# Side-chain changes in a minibinder against a Bacteroidales RibD C-terminal domain protein

The binder covers a surface of the RibD C-terminal domain protein formed by two helices and nearby loops, where exposed hydrophobic side chains lie beside arginines and an aspartate. All structures and binding effects described here are computed, not measured.

Target sequence: MATVQILAFITLDGYLAHRTTFPDLWGHPEKYGITRIREDALSRLDPEVSFISLTEWKRGHSGVYLAEATPETLPFTDSLLRFRMADELVLYILPCFQGEGSRLFEGSPDPSTWKLAGTRCFRGDVCRLHYRRVPGG

Starting binder, 90 residues: DDEILDAIMSLLGAAYQTVGPKVDIDKAKEAYDKLYDARNDPEKFKKAAEEFLKVLGELVPDSEELRKILEKIKKAAEALIKKYEERARQ

The two are predicted to dock like this:
Amino acid sequence: MATVQILAFITLDGYLAHRTTFPDLWGHPEKYGITRIREDALSRLDPEVSFISLTEWKRGHSGVYLAEATPETLPFTDSLLRFRMADELVLYILPCFQGEGSRLFEGSPDPSTWKLAGTRCFRGDVCRLHYRRVPGG
Amino acid sequence: DDEILDAIMSLLGAAYQTVGPKVDIDKAKEAYDKLYDARNDPEKFKKAAEEFLKVLGELVPDSEELRKILEKIKKAAEALIKKYEERARQ
Repeated sequence: MATVQILAFITLDGYLAHRTTFPDLWGHPEKYGITRIREDALSRLDPEVSFISLTEWKRGHSGVYLAEATPETLPFTDSLLRFRMADELVLYILPCFQGEGSRLFEGSPDPSTWKLAGTRCFRGDVCRLHYRRVPGG
Repeated sequence: DDEILDAIMSLLGAAYQTVGPKVDIDKAKEAYDKLYDARNDPEKFKKAAEEFLKVLGELVPDSEELRKILEKIKKAAEALIKKYEERARQ
């Protein structure tokens, strides 16, 4: 069964990071392991994909369907969290305060428990956290 | 069981993606959360399942696509209730 993985870049104060924040990460994604995440995925999910189709795809394949959280895709990634379609979170924590913006979790207060599956530090004080959803919570 | 509950959640998500402004899928999701929370307590499950089916029945679909999704949810919920009733007799 394939997993649905949300990839997000979050500031220290909890906002989805703007492209103007920490430009080295955006200009050199290969140095932060981002390129590998994108290339290893079976595909990047179209925000308009139906959850019926996505459920069928998950059953029919092994690997990762990637959903990148941005302010533009936030309604979709909120829905993935709200309706328990998201299996993994890959969170890049950027070493800055932004003071404004959108949060990954603004519209989806579905209580759930997640297990830390991995951490990694990168140059520039960037940290990556990898979480898996615990079934049944 | 958990597989049927997961299918119901996925179908509610699909319904949410297709709704018009007058269809309150959020109410159905709230009823589902209570049903899910009751999954290990047969007495609470029965009560939550009756409420979930009631909430589903109150939704008036604004499209054929939504109507079909709601029918699938209803069938899945009825199948799950039947399994719980069979276990309660043991």

Each step mutates the reference, meaning the best binder so far, and is compared with it.

## Step 1: alanine 14 to glycine, tyrosine 16 to glutamate

In predicted binding, this pair is a setback. In the binder's first helix, Ala14 rests on the target's Ile52 and Tyr16 on its Phe83. The variant cannot be placed reliably; lost hydrophobic surface or glycine's flexibility may be responsible.

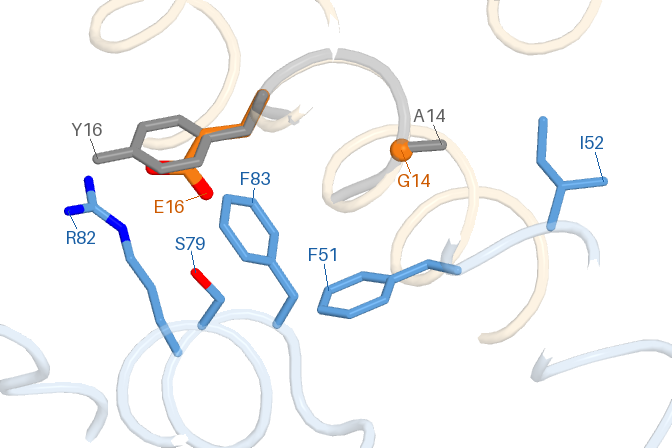
Gly14 and Glu16, overlaid on the earlier pose near target Ile52 and Phe83, with old side chains gray, new ones orange and target residues blue. These views use one predicted model apiece and draw its polar contacts as dashes; the discussion ignores those that don't recur across predictions.

## Step 2: glutamine 17 to tyrosine

After this mutation, the binder is predicted to hold the target more loosely. Gln17, in helix 1, hydrogen-bonds to the backbone of the target's Val49 and Phe51. A bulky ring probably cannot reproduce those bonds, and no dependable pose emerges.

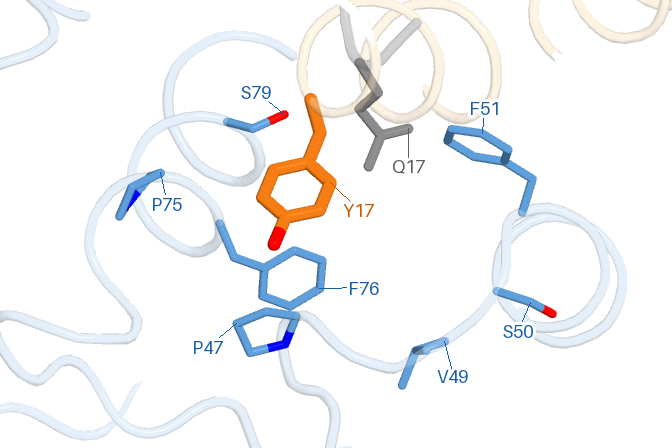
Tyrosine at binder position 17, with target Val49, Ser50 and Phe51.

## Step 3: methionine 9 to phenylalanine, tyrosine 16 to methionine

With these mutations, the binder is expected to bind less tightly. Both original helix 1 residues touch the target's Phe83, and Met9 also meets its Arg84. The variant's placement is uncertain, suggesting that hydrophobicity alone is insufficient here.

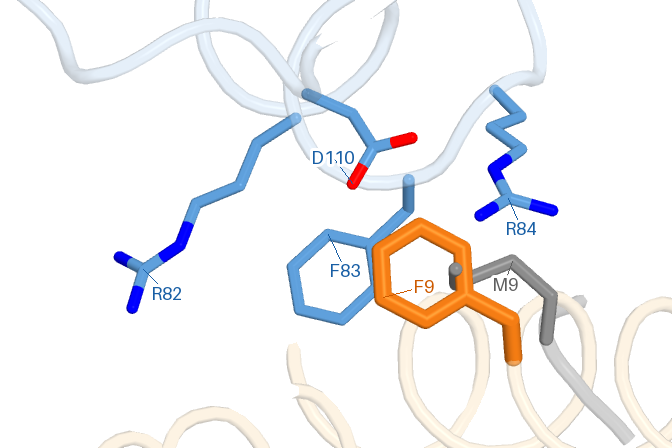
Phenylalanine at binder position 9, with target Phe83 and Arg84.

## Step 4: alanine 14 to tyrosine, glutamine 17 to arginine

The resulting complex is likely looser than with the reference. Tyrosine may crowd the spot where Ala14 meets the target's Ile52, while arginine may overshoot Gln17's backbone partners. Without a reliable pose, both explanations remain tentative.

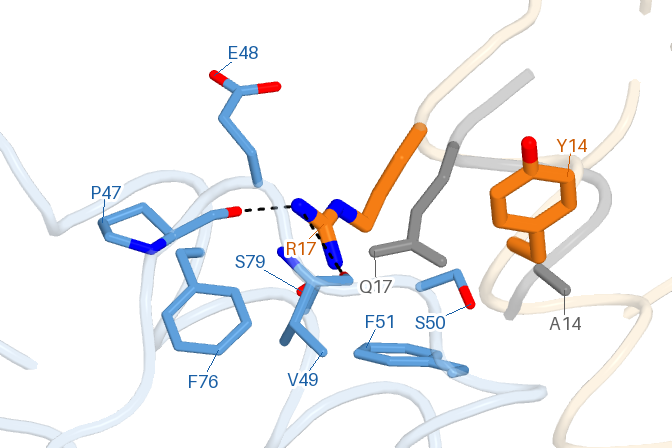
Binder Tyr14 and Arg17, with target Val49, Ser50 and Phe51.

## Step 5: tyrosine 16 to isoleucine, glutamine 17 to methionine

These mutations bring a predicted decline in binding. Isoleucine removes the ring lying against the target's Phe83, and methionine lacks Gln17's hydrogen-bonding amide. Either could matter, and the binding geometry is unresolved.

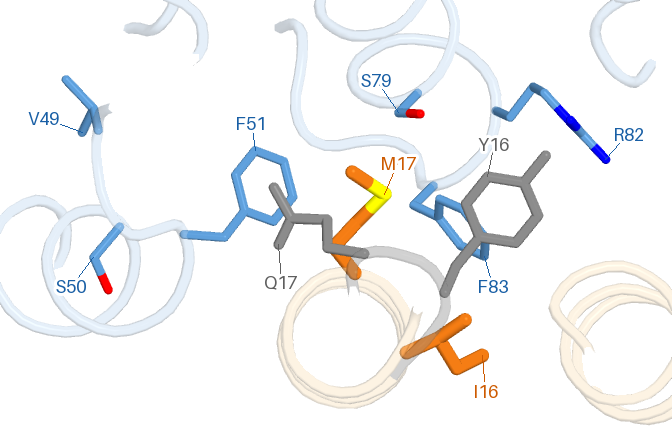
Binder Ile16 and Met17, with target Val49, Phe51 and Phe83.

## Step 6: methionine 9 to arginine

In predicted binding, this mutation improves on the reference and is carried forward. Arginine's long aliphatic stem preserves methionine's packing against the target's Phe83 and Arg84. It also puts positive charge near Arg84, so the contacts do not explain the gain.

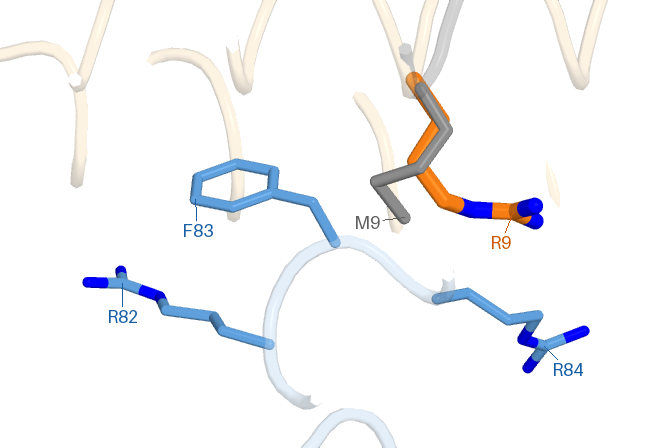
Arginine at binder position 9, with target Arg82, Phe83 and Arg84.

## Step 7: arginine 9 to asparagine, leucine 11 to lysine

After these mutations, the modelled hold on the target is looser. Asparagine may be too short to cover the target's Phe83 and Arg84, while Leu11, also in helix 1, has no steady contact to lose. The variant has no convincing pose.

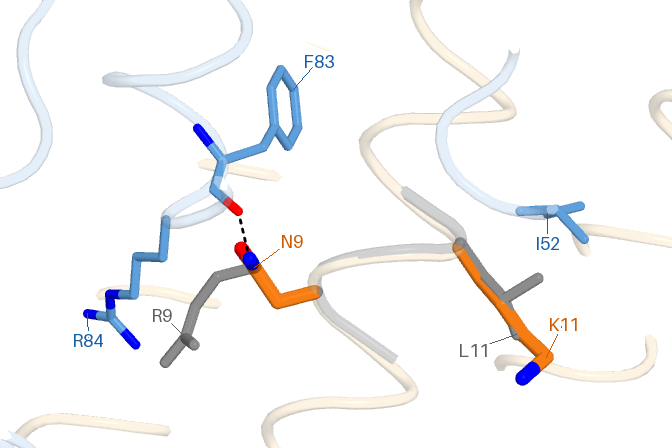
Binder Asn9 and Lys11, with target Ile52, Phe83 and Arg84.

## Step 8: aspartate 2 to valine, tyrosine 16 to histidine, lysine 29 to leucine, tyrosine 32 to tryptophan

With these mutations, the binder is expected to bind far more tightly, and it becomes the reference. Val2 in helix 1 and Trp32 in helix 2 engage previously idle positions, meeting the target's Pro135 and Gly136, and its Arg84, respectively. His16 and Leu29 retain contact with the target's Phe83, although Lys29's salt bridge to Asp110 disappears.

The binder's unchanged Asp6 gains salt bridges to target Arg84 and Arg133, and Arg9 hydrogen-bonds to the Arg82 backbone. Broader packing and charge pairing plausibly combine, but no single mutation can be credited.

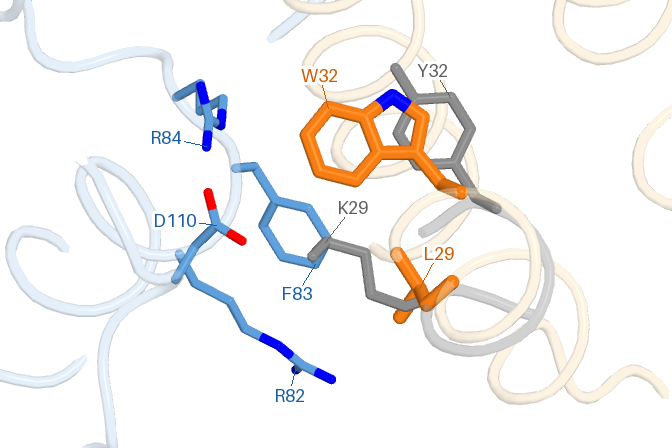
Binder Leu29 and Trp32, with target Phe83, Arg84 and Asp110.

## Step 9: aspartate 6 to glutamine

The complex bearing this mutation is likely far looser, and its geometry is indeterminate. Asp6, in helix 1, pairs with the target's Arg84 and Arg133. Losing those salt bridges may contribute, but glutamine's extra length could also fit poorly.

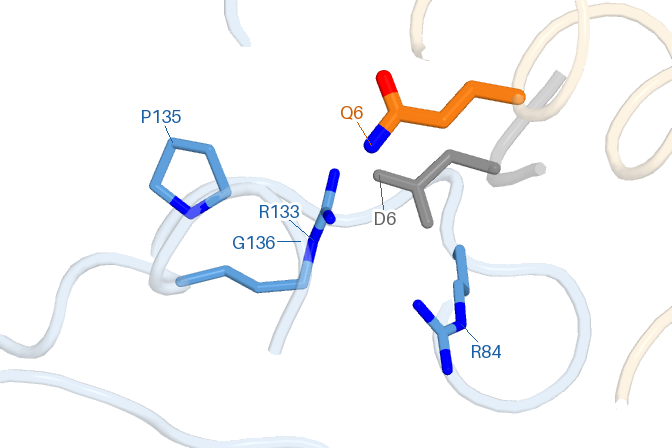
Glutamine at binder position 6, with target Arg84 and Arg133.

## Step 10: aspartate 26 to glutamate, tyrosine 36 to asparagine

These helix 2 mutations yield a predicted improvement in binding and are retained. Asp26 only grazes the target's Arg82 in the reference, whereas the longer glutamate forms a salt bridge. Asn36 gives up most of tyrosine's contact with target Arg84, while the binder's Ser10 gains a hydrogen bond to that residue's backbone. The new polar contacts may outweigh the lost packing.

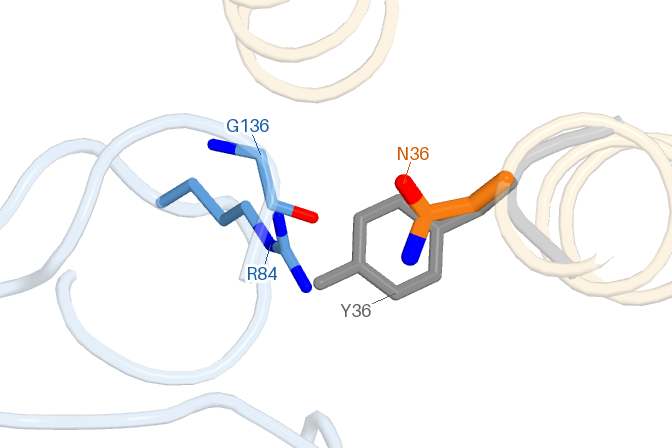
Asparagine at binder position 36, with target Arg84 and Gly136.

## Step 11: aspartate 6 to threonine, leucine 29 to isoleucine

In predicted binding, this pair is neither a gain nor a loss, so the reference stands. Thr6 trades both salt bridges for a hydrogen bond and packing with the target's Arg84, and Ile29 still meets its Phe83. The binder's Ser10 loses hydrogen bonds to the target backbone. Charge at position 6 thus appears dispensable here, perhaps provided the residue stays short and polar.

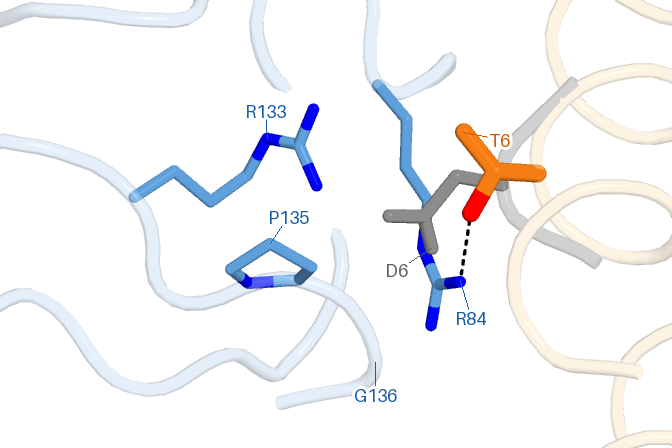
Threonine at binder position 6, with target Arg84 and Arg133.

## Step 12: arginine 9 to glutamate, leucine 11 to phenylalanine, glutamate 26 to leucine, arginine 39 to tyrosine

After these mutations, the binder is predicted to hold on far more loosely. In the reference, Arg9 now pairs with the target's Asp110, which glutamate would repel. Leu26 cannot bridge to target Arg82, and Tyr39 replaces a helix 2 residue bonded to the Gly136 backbone. Leu11 has little contact to lose. No reliable pose helps separate these effects.

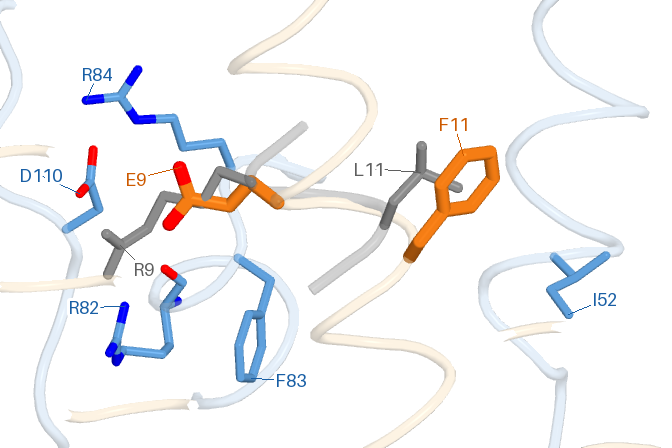
Binder Glu9 and Phe11, with target Ile52, Phe83 and Asp110.

## Step 13: arginine 9 to glutamine, glycine 13 to histidine, glutamine 17 to aspartate, glutamate 26 to aspartate

With these mutations, the binder is expected to bind far less tightly, and its placement is unclear. Gln9 lacks the charge for the target's Asp110, while Asp17 and Asp26 shorten side chains that make polar contacts. His13 may also add unwelcome bulk where glycine skims the target's Phe51 and Phe83.

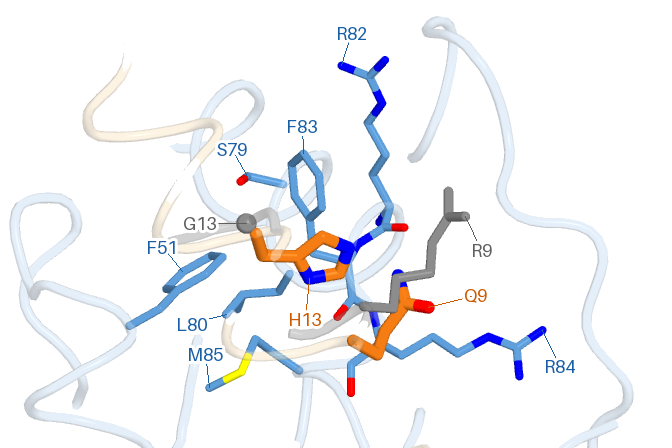
Binder Gln9 and His13, overlaid on the earlier pose near target Phe51, Arg82 and Phe83.

## Step 14: valine 2 to methionine, serine 10 to lysine, glycine 13 to methionine, alanine 14 to tyrosine

This complex is likely far looser than with the reference, and no trustworthy pose is found. Every mutation enlarges a helix 1 residue facing the target. Ser10 sits close enough to hydrogen-bond backbone to backbone with the target's Phe83, so added bulk may hold the helix away.

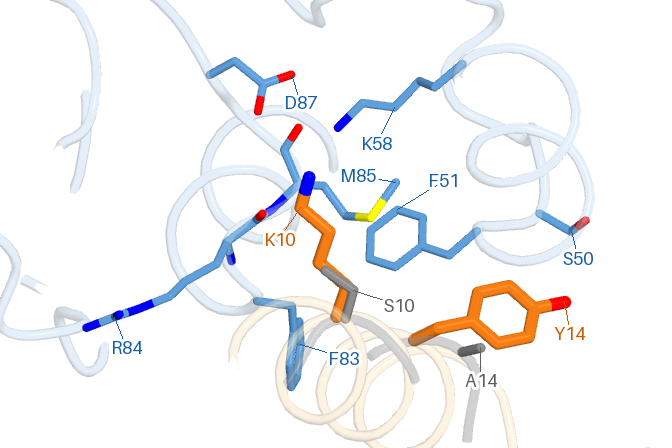
Binder Lys10 and Tyr14, overlaid on the earlier pose near target Phe51, Phe83 and Met85.

## Step 15: alanine 7 to tyrosine, arginine 39 to lysine

These mutations give a predicted improvement in binding and are kept. Ala7, in helix 1, has no steady contact, but tyrosine reaches the target's Thr55 and Arg59 and hydrogen-bonds to its Glu56. Lys39 preserves the bond to the Gly136 backbone.

The binder's Leu11, Ala14 and Lys72 gain packing on target Thr55, Phe51 and Ile52, respectively, while Ser10 loses some hydrogen bonding. Wider coverage of this target helix is a plausible explanation, although neither mutation is tested alone.

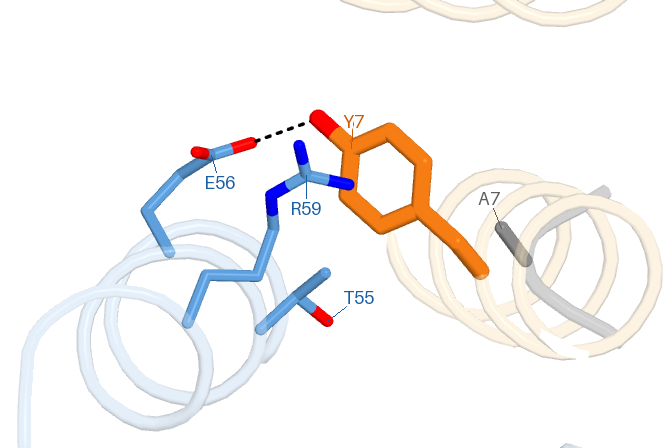
Tyrosine at binder position 7, with target Thr55, Glu56 and Arg59.

## Step 16: tyrosine 7 to leucine, arginine 9 to alanine, leucine 29 to lysine, lysine 39 to arginine

In predicted binding, this set falls far behind the reference. Leu7 scarcely reaches the target's Thr55 and Arg59 and cannot hydrogen-bond to its Glu56. Ala9 keeps only the contact with target Arg84. Lys29 takes over the salt bridge to Asp110 and Arg39 still bonds to Gly136, apparently without offsetting those losses.

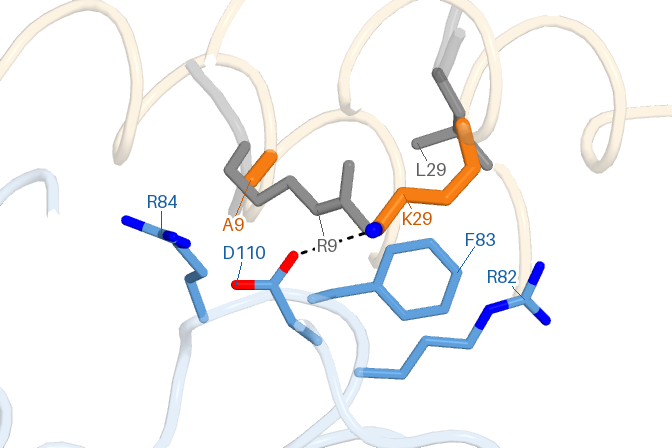
Binder Ala9 and Lys29, with target Arg82, Phe83, Arg84 and Asp110.

## The final binder and the target's preferences

The best design combines steps 6, 8, 10 and 15. It has a confidently modelled interface and is predicted to bind far more tightly than the starting binder.

Final sequence: DVEILDYIRSLLGAAHQTVGPKVDIEKALEAWDKLNDAKNDPEKFKKAAEEFLKVLGELVPDSEELRKILEKIKKAAEALIKKYEERARQ

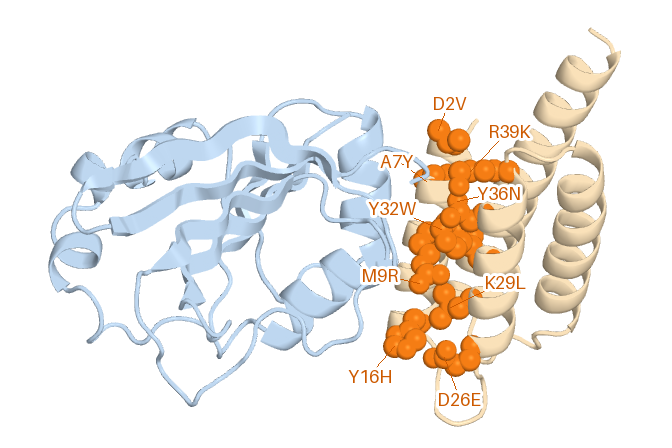
The final complex, with the target pale blue, the binder pale orange and side chains that differ from the start as orange spheres.

Around the target's Phe83 and Arg84, the predictions favor arginine at binder position 9, which combines packing with a salt bridge to Asp110, alongside rings at 16 and 32 and an aliphatic residue at 29. The target's arginines suit glutamate at 26 and a short polar residue at 6, either aspartate or threonine. Near its Pro135 and Gly136, the favored residues are valine at 2 and lysine or arginine at 39.

Along the target's Val49 to Arg59 stretch, the predictions favor glutamine at 17 for backbone hydrogen bonding and tyrosine at 7 for reach, packing and a polar tip. They argue against glutamine at 6, shortening Arg9, replacing Gln17 and adding bulk at 10, 13 or 14. Most of these preferences rest on combined mutations and remain inferences for any single position.